The target is a PIN domain-containing protein from Bacteroidota. Its binding site is a mostly helical surface where aromatic and aliphatic side chains lie among charged and polar ones, and the binder is a 117-residue nanobody (VHH). Every structure and binding effect described here is computed, and none has been measured.

Target sequence: MQKVILDTNVIVSALISKGPPWEILFDIVLEHKVKICISDLVLEEYVEVLSRDKFAKFKDFKANSDFIIAIIADLAIVKQPDVEINILQDKNDNKFLELAETVDADFIITGNTKHFYIDSFRETKIVTPSEYLENYRP

Starting nanobody: QWQLVESGGGLVQAGGSLRLSCTASGFTDSRTPMGWYRQTAGNEREWVAFILRDGMTVYADSVKGRFTISRDNAKNTVYLQMNSLKPEDTAVYYCAAFPHDDQTHSWGQGTPVTVSS

Backbone model:
Amino acid sequence: MQKVILDTNVIVSALISKGPPWEILFDIVLEHKVKICISDLVLEEYVEVLSRDKFAKFKDFKANSDFIIAIIADLAIVKQPDVEINILQDKNDNKFLELAETVDADFIITGNTKHFYIDSFRETKIVTPSEYLENYRP
Amino acid sequence: QWQLVESGGGLVQAGGSLRLSCTASGFTDSRTPMGWYRQTAGNEREWVAFILRDGMTVYADSVKGRFTISRDNAKNTVYLQMNSLKPEDTAVYYCAAFPHDDQTHSWGQGTPVTVSS
Repeated sequence: MQKVILDTNVIVSALISKGPPWEILFDIVLEHKVKICISDLVLEEYVEVLSRDKFAKFKDFKANSDFIIAIIADLAIVKQPDVEINILQDKNDNKFLELAETVDADFIITGNTKHFYIDSFRETKIVTPSEYLENYRP
Repeated sequence: QWQLVESGGGLVQAGGSLRLSCTASGFTDSRTPMGWYRQTAGNEREWVAFILRDGMTVYADSVKGRFTISRDNAKNTVYLQMNSLKPEDTAVYYCAAFPHDDQTHSWGQGTPVTVSS
């Protein structure tokens, strides 16, 4: 079974509108077709970003984000990296690489591959939601 | 067009129980993720409990161990069994669904629950 890591922007996009991020979260992750992986730092970022006031304009976004965080925390593989990776300029994104190494992740799924500027890290592929759905569906 | 109809709300003393029902119509998939939100006056809605397509159940921390969500697919009905009710459970309870092809969840009209001390 694939091990996947979702960048925070995938969860945000899934809660705003229907599309590839929505399909990945609701039709794949929540259907137990893959194993989503998190760390405490990744989960903390989910909570922080999803609580930002700019999303309050979307109907019931806070309630939906609280529910999604609770589901992810309940079903995810949880590991705490004890390695430090400083490949990416944005320090917040290096936590996803640290997690990927720690869990031997198959994919990091992100709408912002420019911040990762690499196609893979070790054995982990870094892909957009559309690339994932087109090429790597479980 | 989808319709969600909640029922089962009412007045109950603290420590008591209520069972809420939500019947859905117009869905093409009886396994659509469904659940409950609640809202007190002057506050945002908060999620309470959900049952997912595969039957997995998820609860808000404030209700874990006291509330149980279940589904009868033959009746397109979701139930919320509320036990050990507290005054802070007083709210209007809304049924909600996450249909695959809809960008927004559907809401019912709500069923009020009052827990007296």

Residues are numbered sequentially along each chain, without an antibody numbering scheme. Each mutant is made from the best design so far, called the parent, and compared with it.

## H105Y

What happens when a CDR3 histidine becomes the larger tyrosine? H105Y replaces the binder's His105, which rests against the target's Asn64 and hydrogen bonds to it.

The mutant ranks worse, and the parent stays. Its placement on the target is uncertain, so any explanation is tentative, but a long, rigid phenol side chain may fit poorly here.

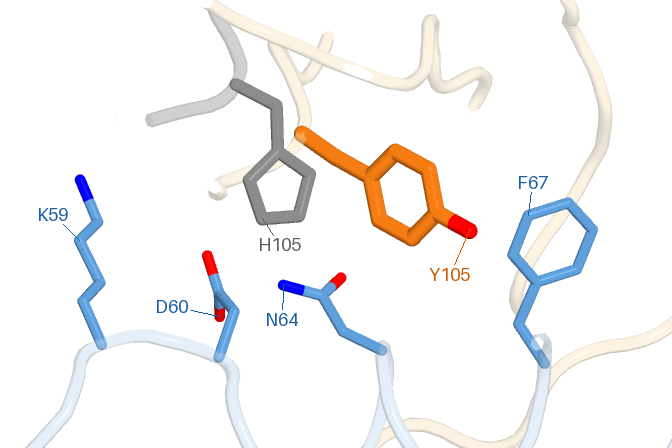
H105Y, with the old side chain in gray, the new one in orange, and target residues Lys59, Asp60, Asn64 and Phe67 in blue. The close-ups each come from a single predicted structure, whose polar contacts are dashed; only those that persist from model to model count as bonds in the text.

## D54I

Can a hydrophobic residue stand in for an acid in CDR2? D54I removes the binder's Asp54, a hydrogen-bond partner of the target's His32.

Predicted affinity is far lower, and no reliable binding geometry emerges. Isoleucine's side chain cannot hydrogen bond, so losing the link to His32 is a plausible cause.

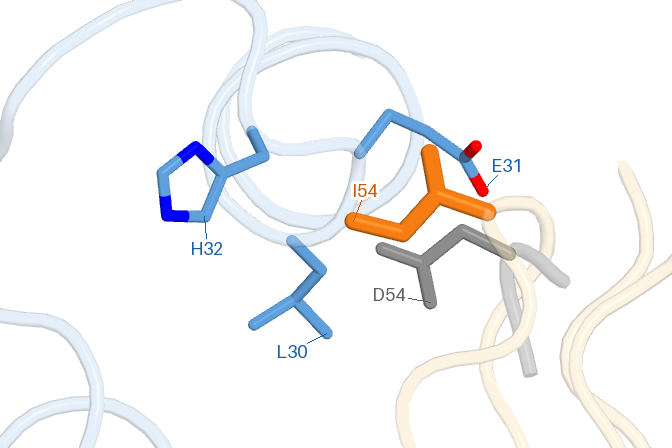
D54I beside target residues Leu30, Glu31 and His32.

## V58T

What does a hydroxyl do at the binder's Val58, a CDR2 residue touching the target's Ile71? V58T adds polarity while preserving the branched shape.

The mutation is predicted to be neutral and is not kept. Thr58 still touches Ile71 and adds a hydrogen bond to the target's Asp74. That bond may only repay the cost of taking the polar groups out of water.

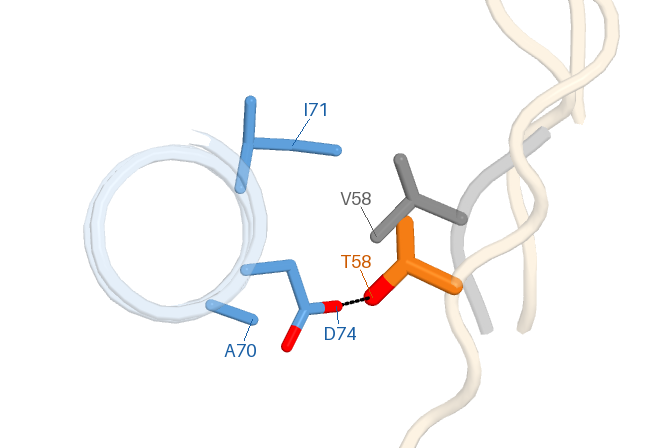
V58T with target residues Ala70, Ile71 and Asp74.

## L52V

How does CDR2 respond to a shorter hydrophobic side chain? L52V takes one carbon from the binder's Leu52, which also lies against the target's Ile71.

This mutant ranks far worse and cannot be placed with confidence. Valine branches closer to the backbone and may fall short of the surface that leucine reaches.

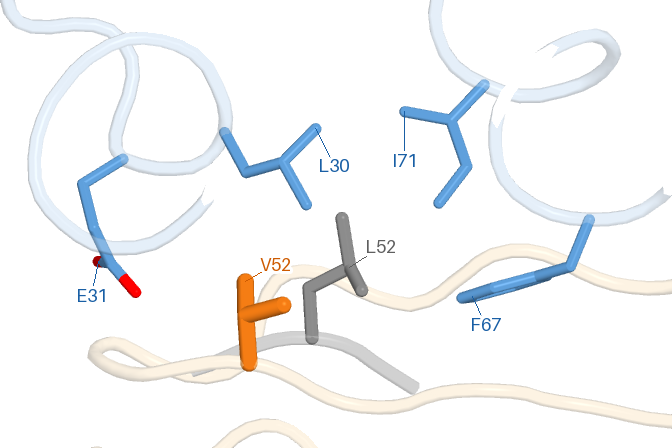
L52V near target residues Leu30, Glu31, Phe67 and Ile71.

## D54A

Would a small side chain serve at binder position 54? D54A leaves only a methyl group where aspartate bonds to the target's His32.

The change is predicted to be strongly deleterious, with no dependable model of the complex. Since small and bulky replacements both fare badly, the missing carboxylate is a likelier cause than crowding.

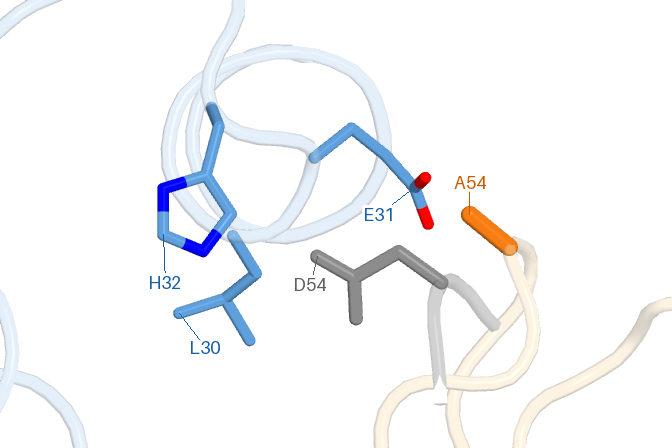
D54A with target residues Leu30, Glu31 and His32.

## L52K

Does a positive charge suit binder position 52? L52K puts a long, flexible lysine where leucine meets the target's Ile71.

The mutant underperforms by a wide margin in silico, and its contacts are unresolved. Lysine has the reach, but holding its charge against a hydrophobic surface is probably costly.

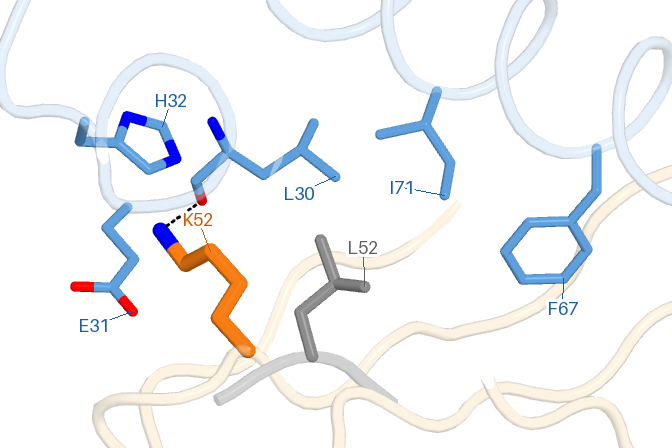
L52K among target residues Leu30, Glu31, His32, Phe67 and Ile71.

## F98A

How much does the ring of the binder's Phe98 matter? F98A removes it from CDR3, where it contacts the target's Asn64 and Phe67.

Predicted affinity is lower, and the binding mode becomes uncertain. Alanine presumably leaves empty much of the space that the ring fills against those two residues.

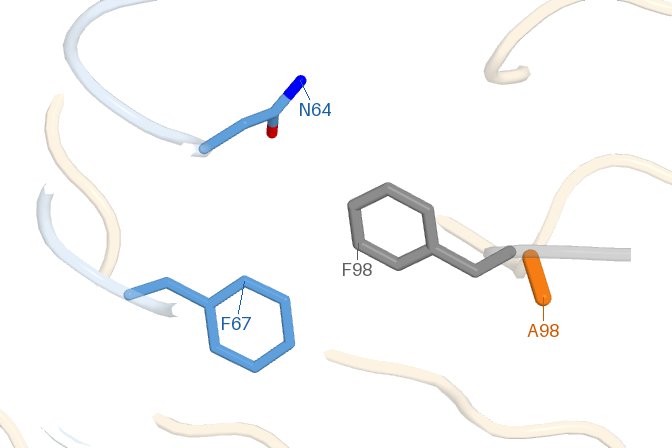
F98A laid onto the parent's pose, with target residues Asn64 and Phe67.

## F50I

Are aromatic and aliphatic side chains interchangeable at binder position 50? F50I replaces a CDR2 phenylalanine that leans on the target's Phe67.

The mutant ranks far below the parent and yields no trustworthy pose. Hydrophobicity alone seems insufficient, perhaps because a branched chain cannot reproduce the broad contact between two rings.

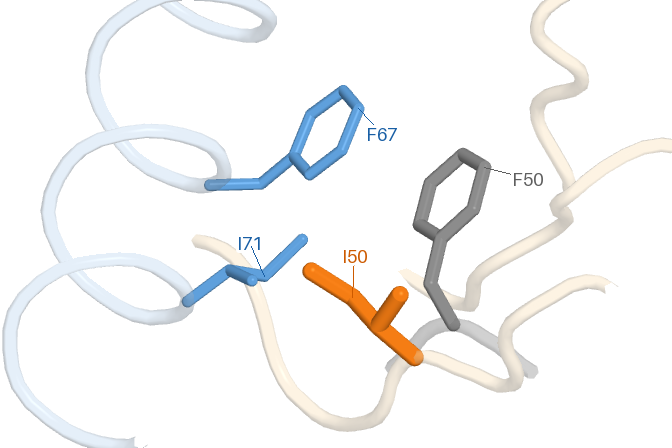
F50I beside target residues Phe67 and Ile71.

## L52F

What about a larger hydrophobic residue against the target's Ile71? L52F exchanges the binder's leucine for an aromatic ring.

The mutation is predicted to be deleterious, though less so than valine or lysine. The complex is again poorly defined. Together, the three mutants suggest that this position needs leucine's length and shape as well as its nonpolar character.

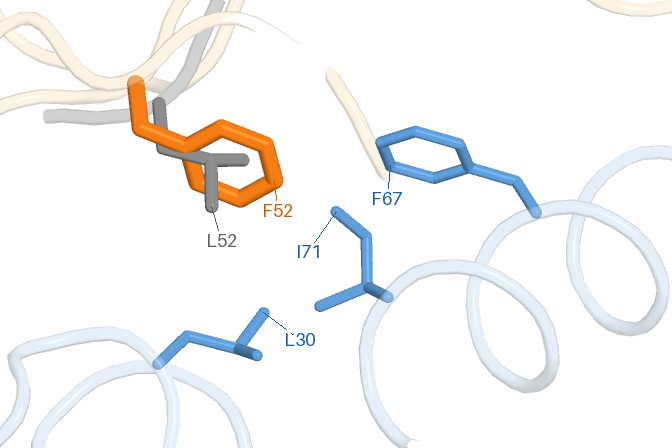
L52F with target residues Leu30, Phe67 and Ile71.

## M56V

Can a compact residue do the job of the binder's Met56? M56V shortens a CDR2 side chain that lies across the target's Asp74 and Leu75.

The mutant underperforms in silico. Its new contacts cannot be assigned reliably, but valine may be too short to reach those residues.

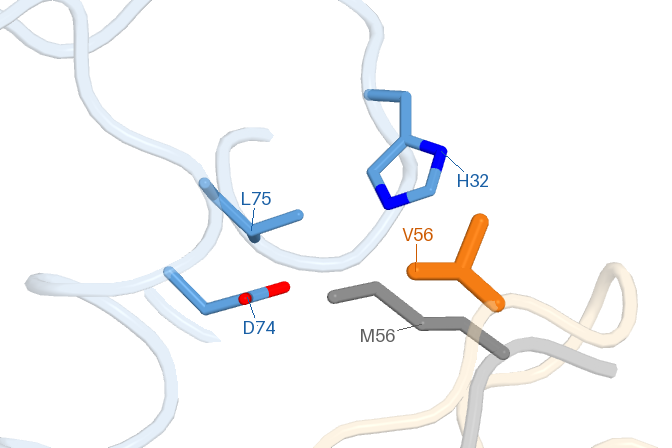
M56V near target residues His32, Asp74 and Leu75.

## F50Y

What follows from adding a hydroxyl to the binder's Phe50? F50Y retains the ring that contacts the target's Phe67.

Predicted affinity is about the same, so the parent is unchanged. Tyr50 keeps the Phe67 contact, and the binder's Asp54 picks up packing against the target's His32. Set beside F50I, this suggests that the ring is the important feature.

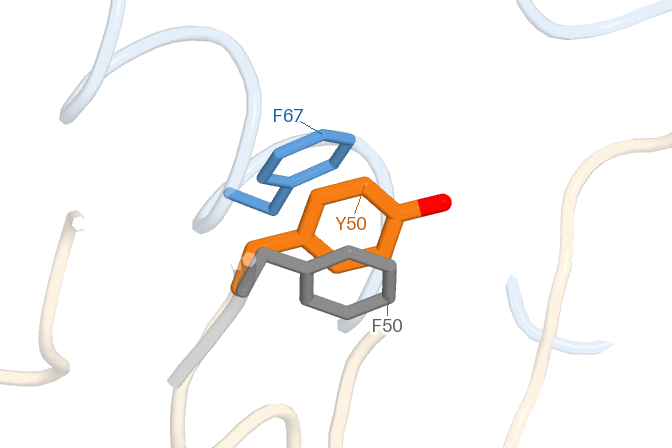
F50Y next to the target's Phe67.

## T57Y

Does a large aromatic residue belong at binder position 57? T57Y changes a CDR2 threonine that has no consistent contact with the target.

It ranks far worse, without a well-defined bound arrangement. Interface contacts do not explain this result. One possibility is that threonine helps CDR2 hold the shape its neighbors need.

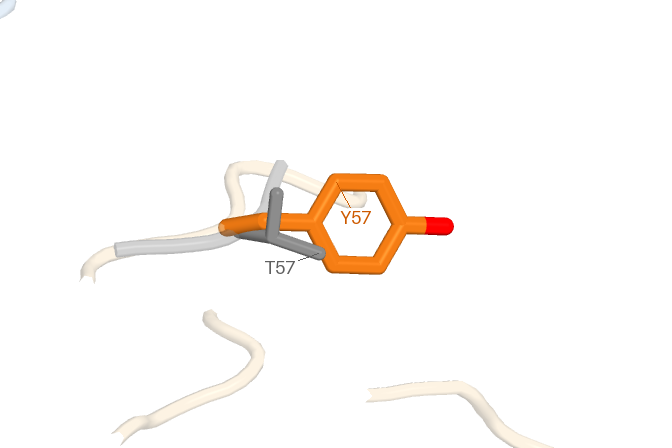
T57Y laid onto the parent's pose, with no target residue close enough to be drawn.

## P99R

What happens when CDR3 trades a proline for arginine? P99R replaces the binder's Pro99, which only grazes the target's Trp22.

The mutation is predicted to be beneficial, and this mutant becomes the parent. Arg99 makes no persistent target contact in this model, but the nanobody shifts. Its Pro33 now meets the target's Phe67, and its Phe50 meets Ala70. The binder's Tyr37 moves its hydrogen bond from the target's Asn64 to the backbone of Ala63, while framework residues Trp47 and Trp107 lose their packing against the target's Phe67 and Asp60, respectively.

The gain is probably indirect. Proline restricts the backbone, and removing it may let the loop and the wider interface settle differently.

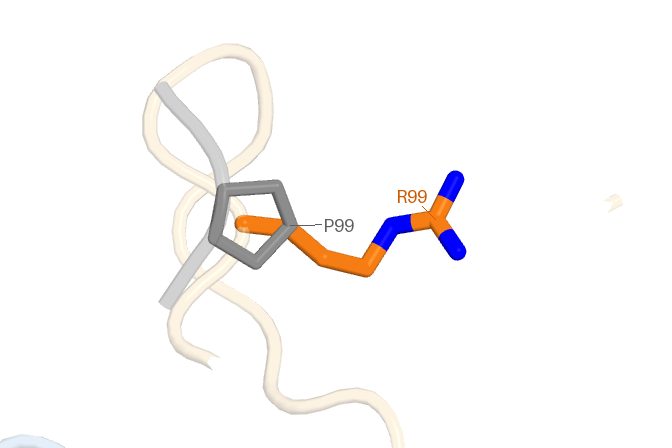
P99R with the old binder laid onto the new pose and no target residue near enough to be drawn.

## H105I

How does an aliphatic side chain fare at binder position 105? H105I replaces a histidine that, in the new parent, touches the target's Asp60, Ala63 and Asn64. It also hydrogen bonds to Asn64 and has a backbone hydrogen bond with Asp60.

Predicted affinity is far higher, and H105I is carried forward with P99R. Ile105 keeps all three packing partners and the backbone bond, giving up the bond to Asn64. Elsewhere, the binder's Phe50 gains contact with the target's Asp66, while its Phe98 loses contact with Phe26 and Asn64.

A compact nonpolar group may suit the surface around Ala63 better than either histidine or tyrosine. The hydrogen bond to Asn64 appears dispensable, at least in this parent.

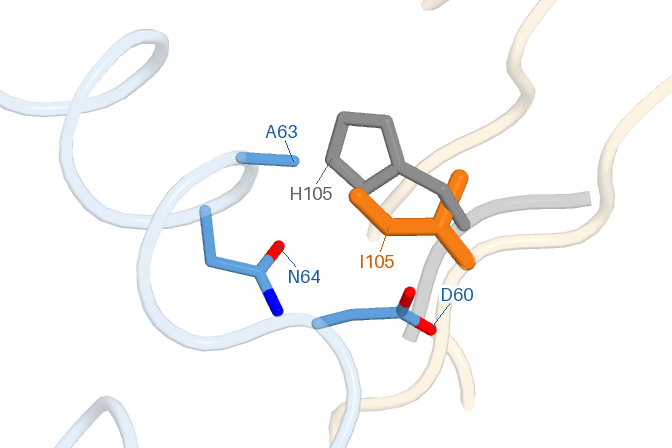
H105I with target residues Asp60, Ala63 and Asn64.

## H100R

What does a longer, positively charged residue do at CDR3 position 100? H100R replaces the binder's His100, which in this parent just brushes the target's Trp22.

The mutant ranks about level with the parent and is not kept. Arg100 lies against Trp22 and forms a salt bridge with the target's Asp27, and the binder's Gln103 gains a hydrogen bond to the backbone of the target's Ala14. The cost of desolvating and ordering a flexible arginine may cancel these additions.

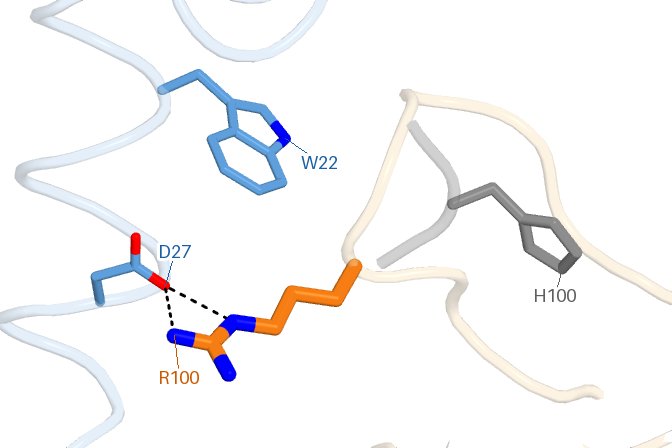
H100R beside target residues Trp22 and Asp27.

## M56H

Can a polar ring take the place of the binder's Met56? M56H puts histidine where methionine contacts the target's Asp74 and Leu75.

This mutant outperforms the parent in silico and replaces it. His56 keeps the Leu75 contact, reaches the target's His32 and hydrogen bonds to Asp74. Nearby, the binder's Arg53 gains packing against the target's Glu31. Histidine seems to offer the reach that valine lacks, along with a polar group suited to the neighboring acid.

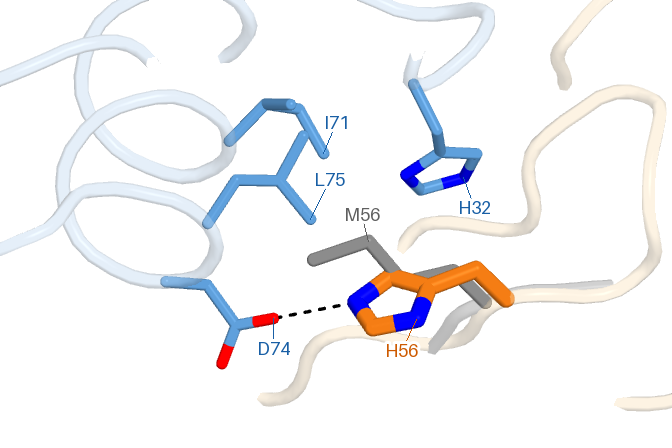
M56H among target residues His32, Ile71, Asp74 and Leu75.

## H100Y

Does tyrosine suit the aromatic surroundings of the binder's His100? H100Y replaces a residue that, in the current parent, touches the target's Phe26, hydrogen bonds to Asp27 and has a backbone hydrogen bond with Trp22.

The mutant ranks worse, so histidine stays. Tyr100 rests against Trp22 and Phe26 but makes neither hydrogen bond, and the binder's Arg53 loses its packing against Glu31. Because arginine is tolerated and also engages Asp27, a polar partner for that acid may matter more than added aromatic surface.

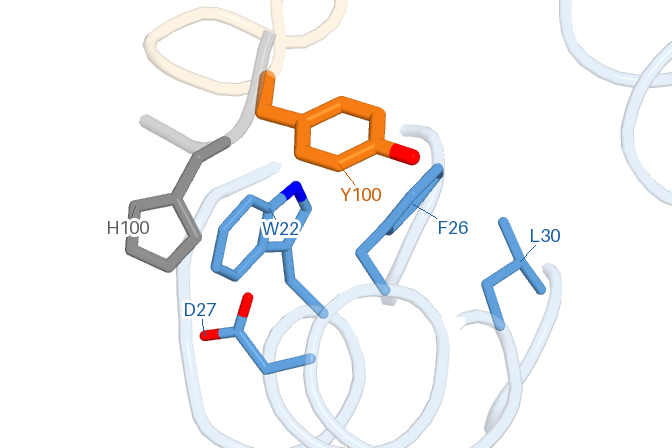
H100Y with target residues Trp22, Phe26, Asp27 and Leu30.

## What this target wants from a binder

The best design is M56H/P99R/H105I. It ranks far better than the starting nanobody, and its interface is predicted with confidence.

Final sequence: QWQLVESGGGLVQAGGSLRLSCTASGFTDSRTPMGWYRQTAGNEREWVAFILRDGHTVYADSVKGRFTISRDNAKNTVYLQMNSLKPEDTAVYYCAAFRHDDQTISWGQGTPVTVSS

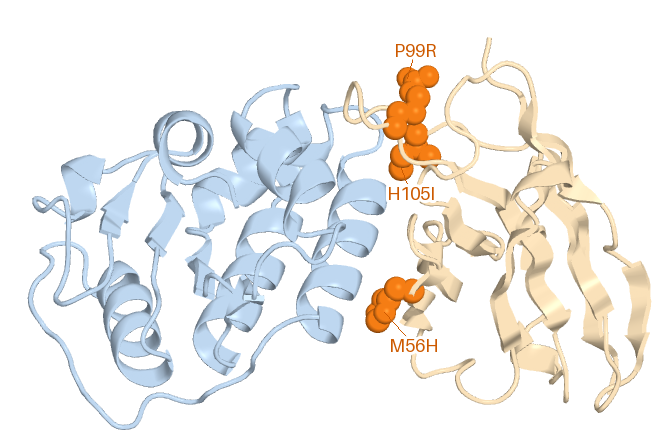
The whole final complex, with the target in pale blue, the binder in pale orange and the M56H/P99R/H105I side chains as orange spheres.

The predictions favor a closely fitted hydrophobic center over the target's Phe67, Ala70 and Ile71. On the binder, that means an aromatic ring at position 50, leucine at 52, valine or threonine at 58, and phenylalanine at 98. Framework residues Tyr37, Trp47 and Trp107 extend the modelled interface, though no mutant tests them.

Around that center, they favor polar partners for polar target residues: the binder's Asp54 for His32, His56 for Asp74, and histidine or arginine at 100 for Asp27. The binder's Arg53, also untested, forms a salt bridge with Glu31. In CDR3, isoleucine is preferred at 105, against the target's Asp60, Ala63 and Asn64. Arginine is preferred over proline at 99, where its only contact in the final model is a backbone hydrogen bond with the target's Trp22.

The predictions argue against removing the rings at 50 and 98, resizing or charging Leu52, making 54 nonpolar, shortening 56 to valine, and placing tyrosine at 57, 100 or 105. They also show that an extra hydrogen bond or salt bridge does not by itself mean higher predicted affinity.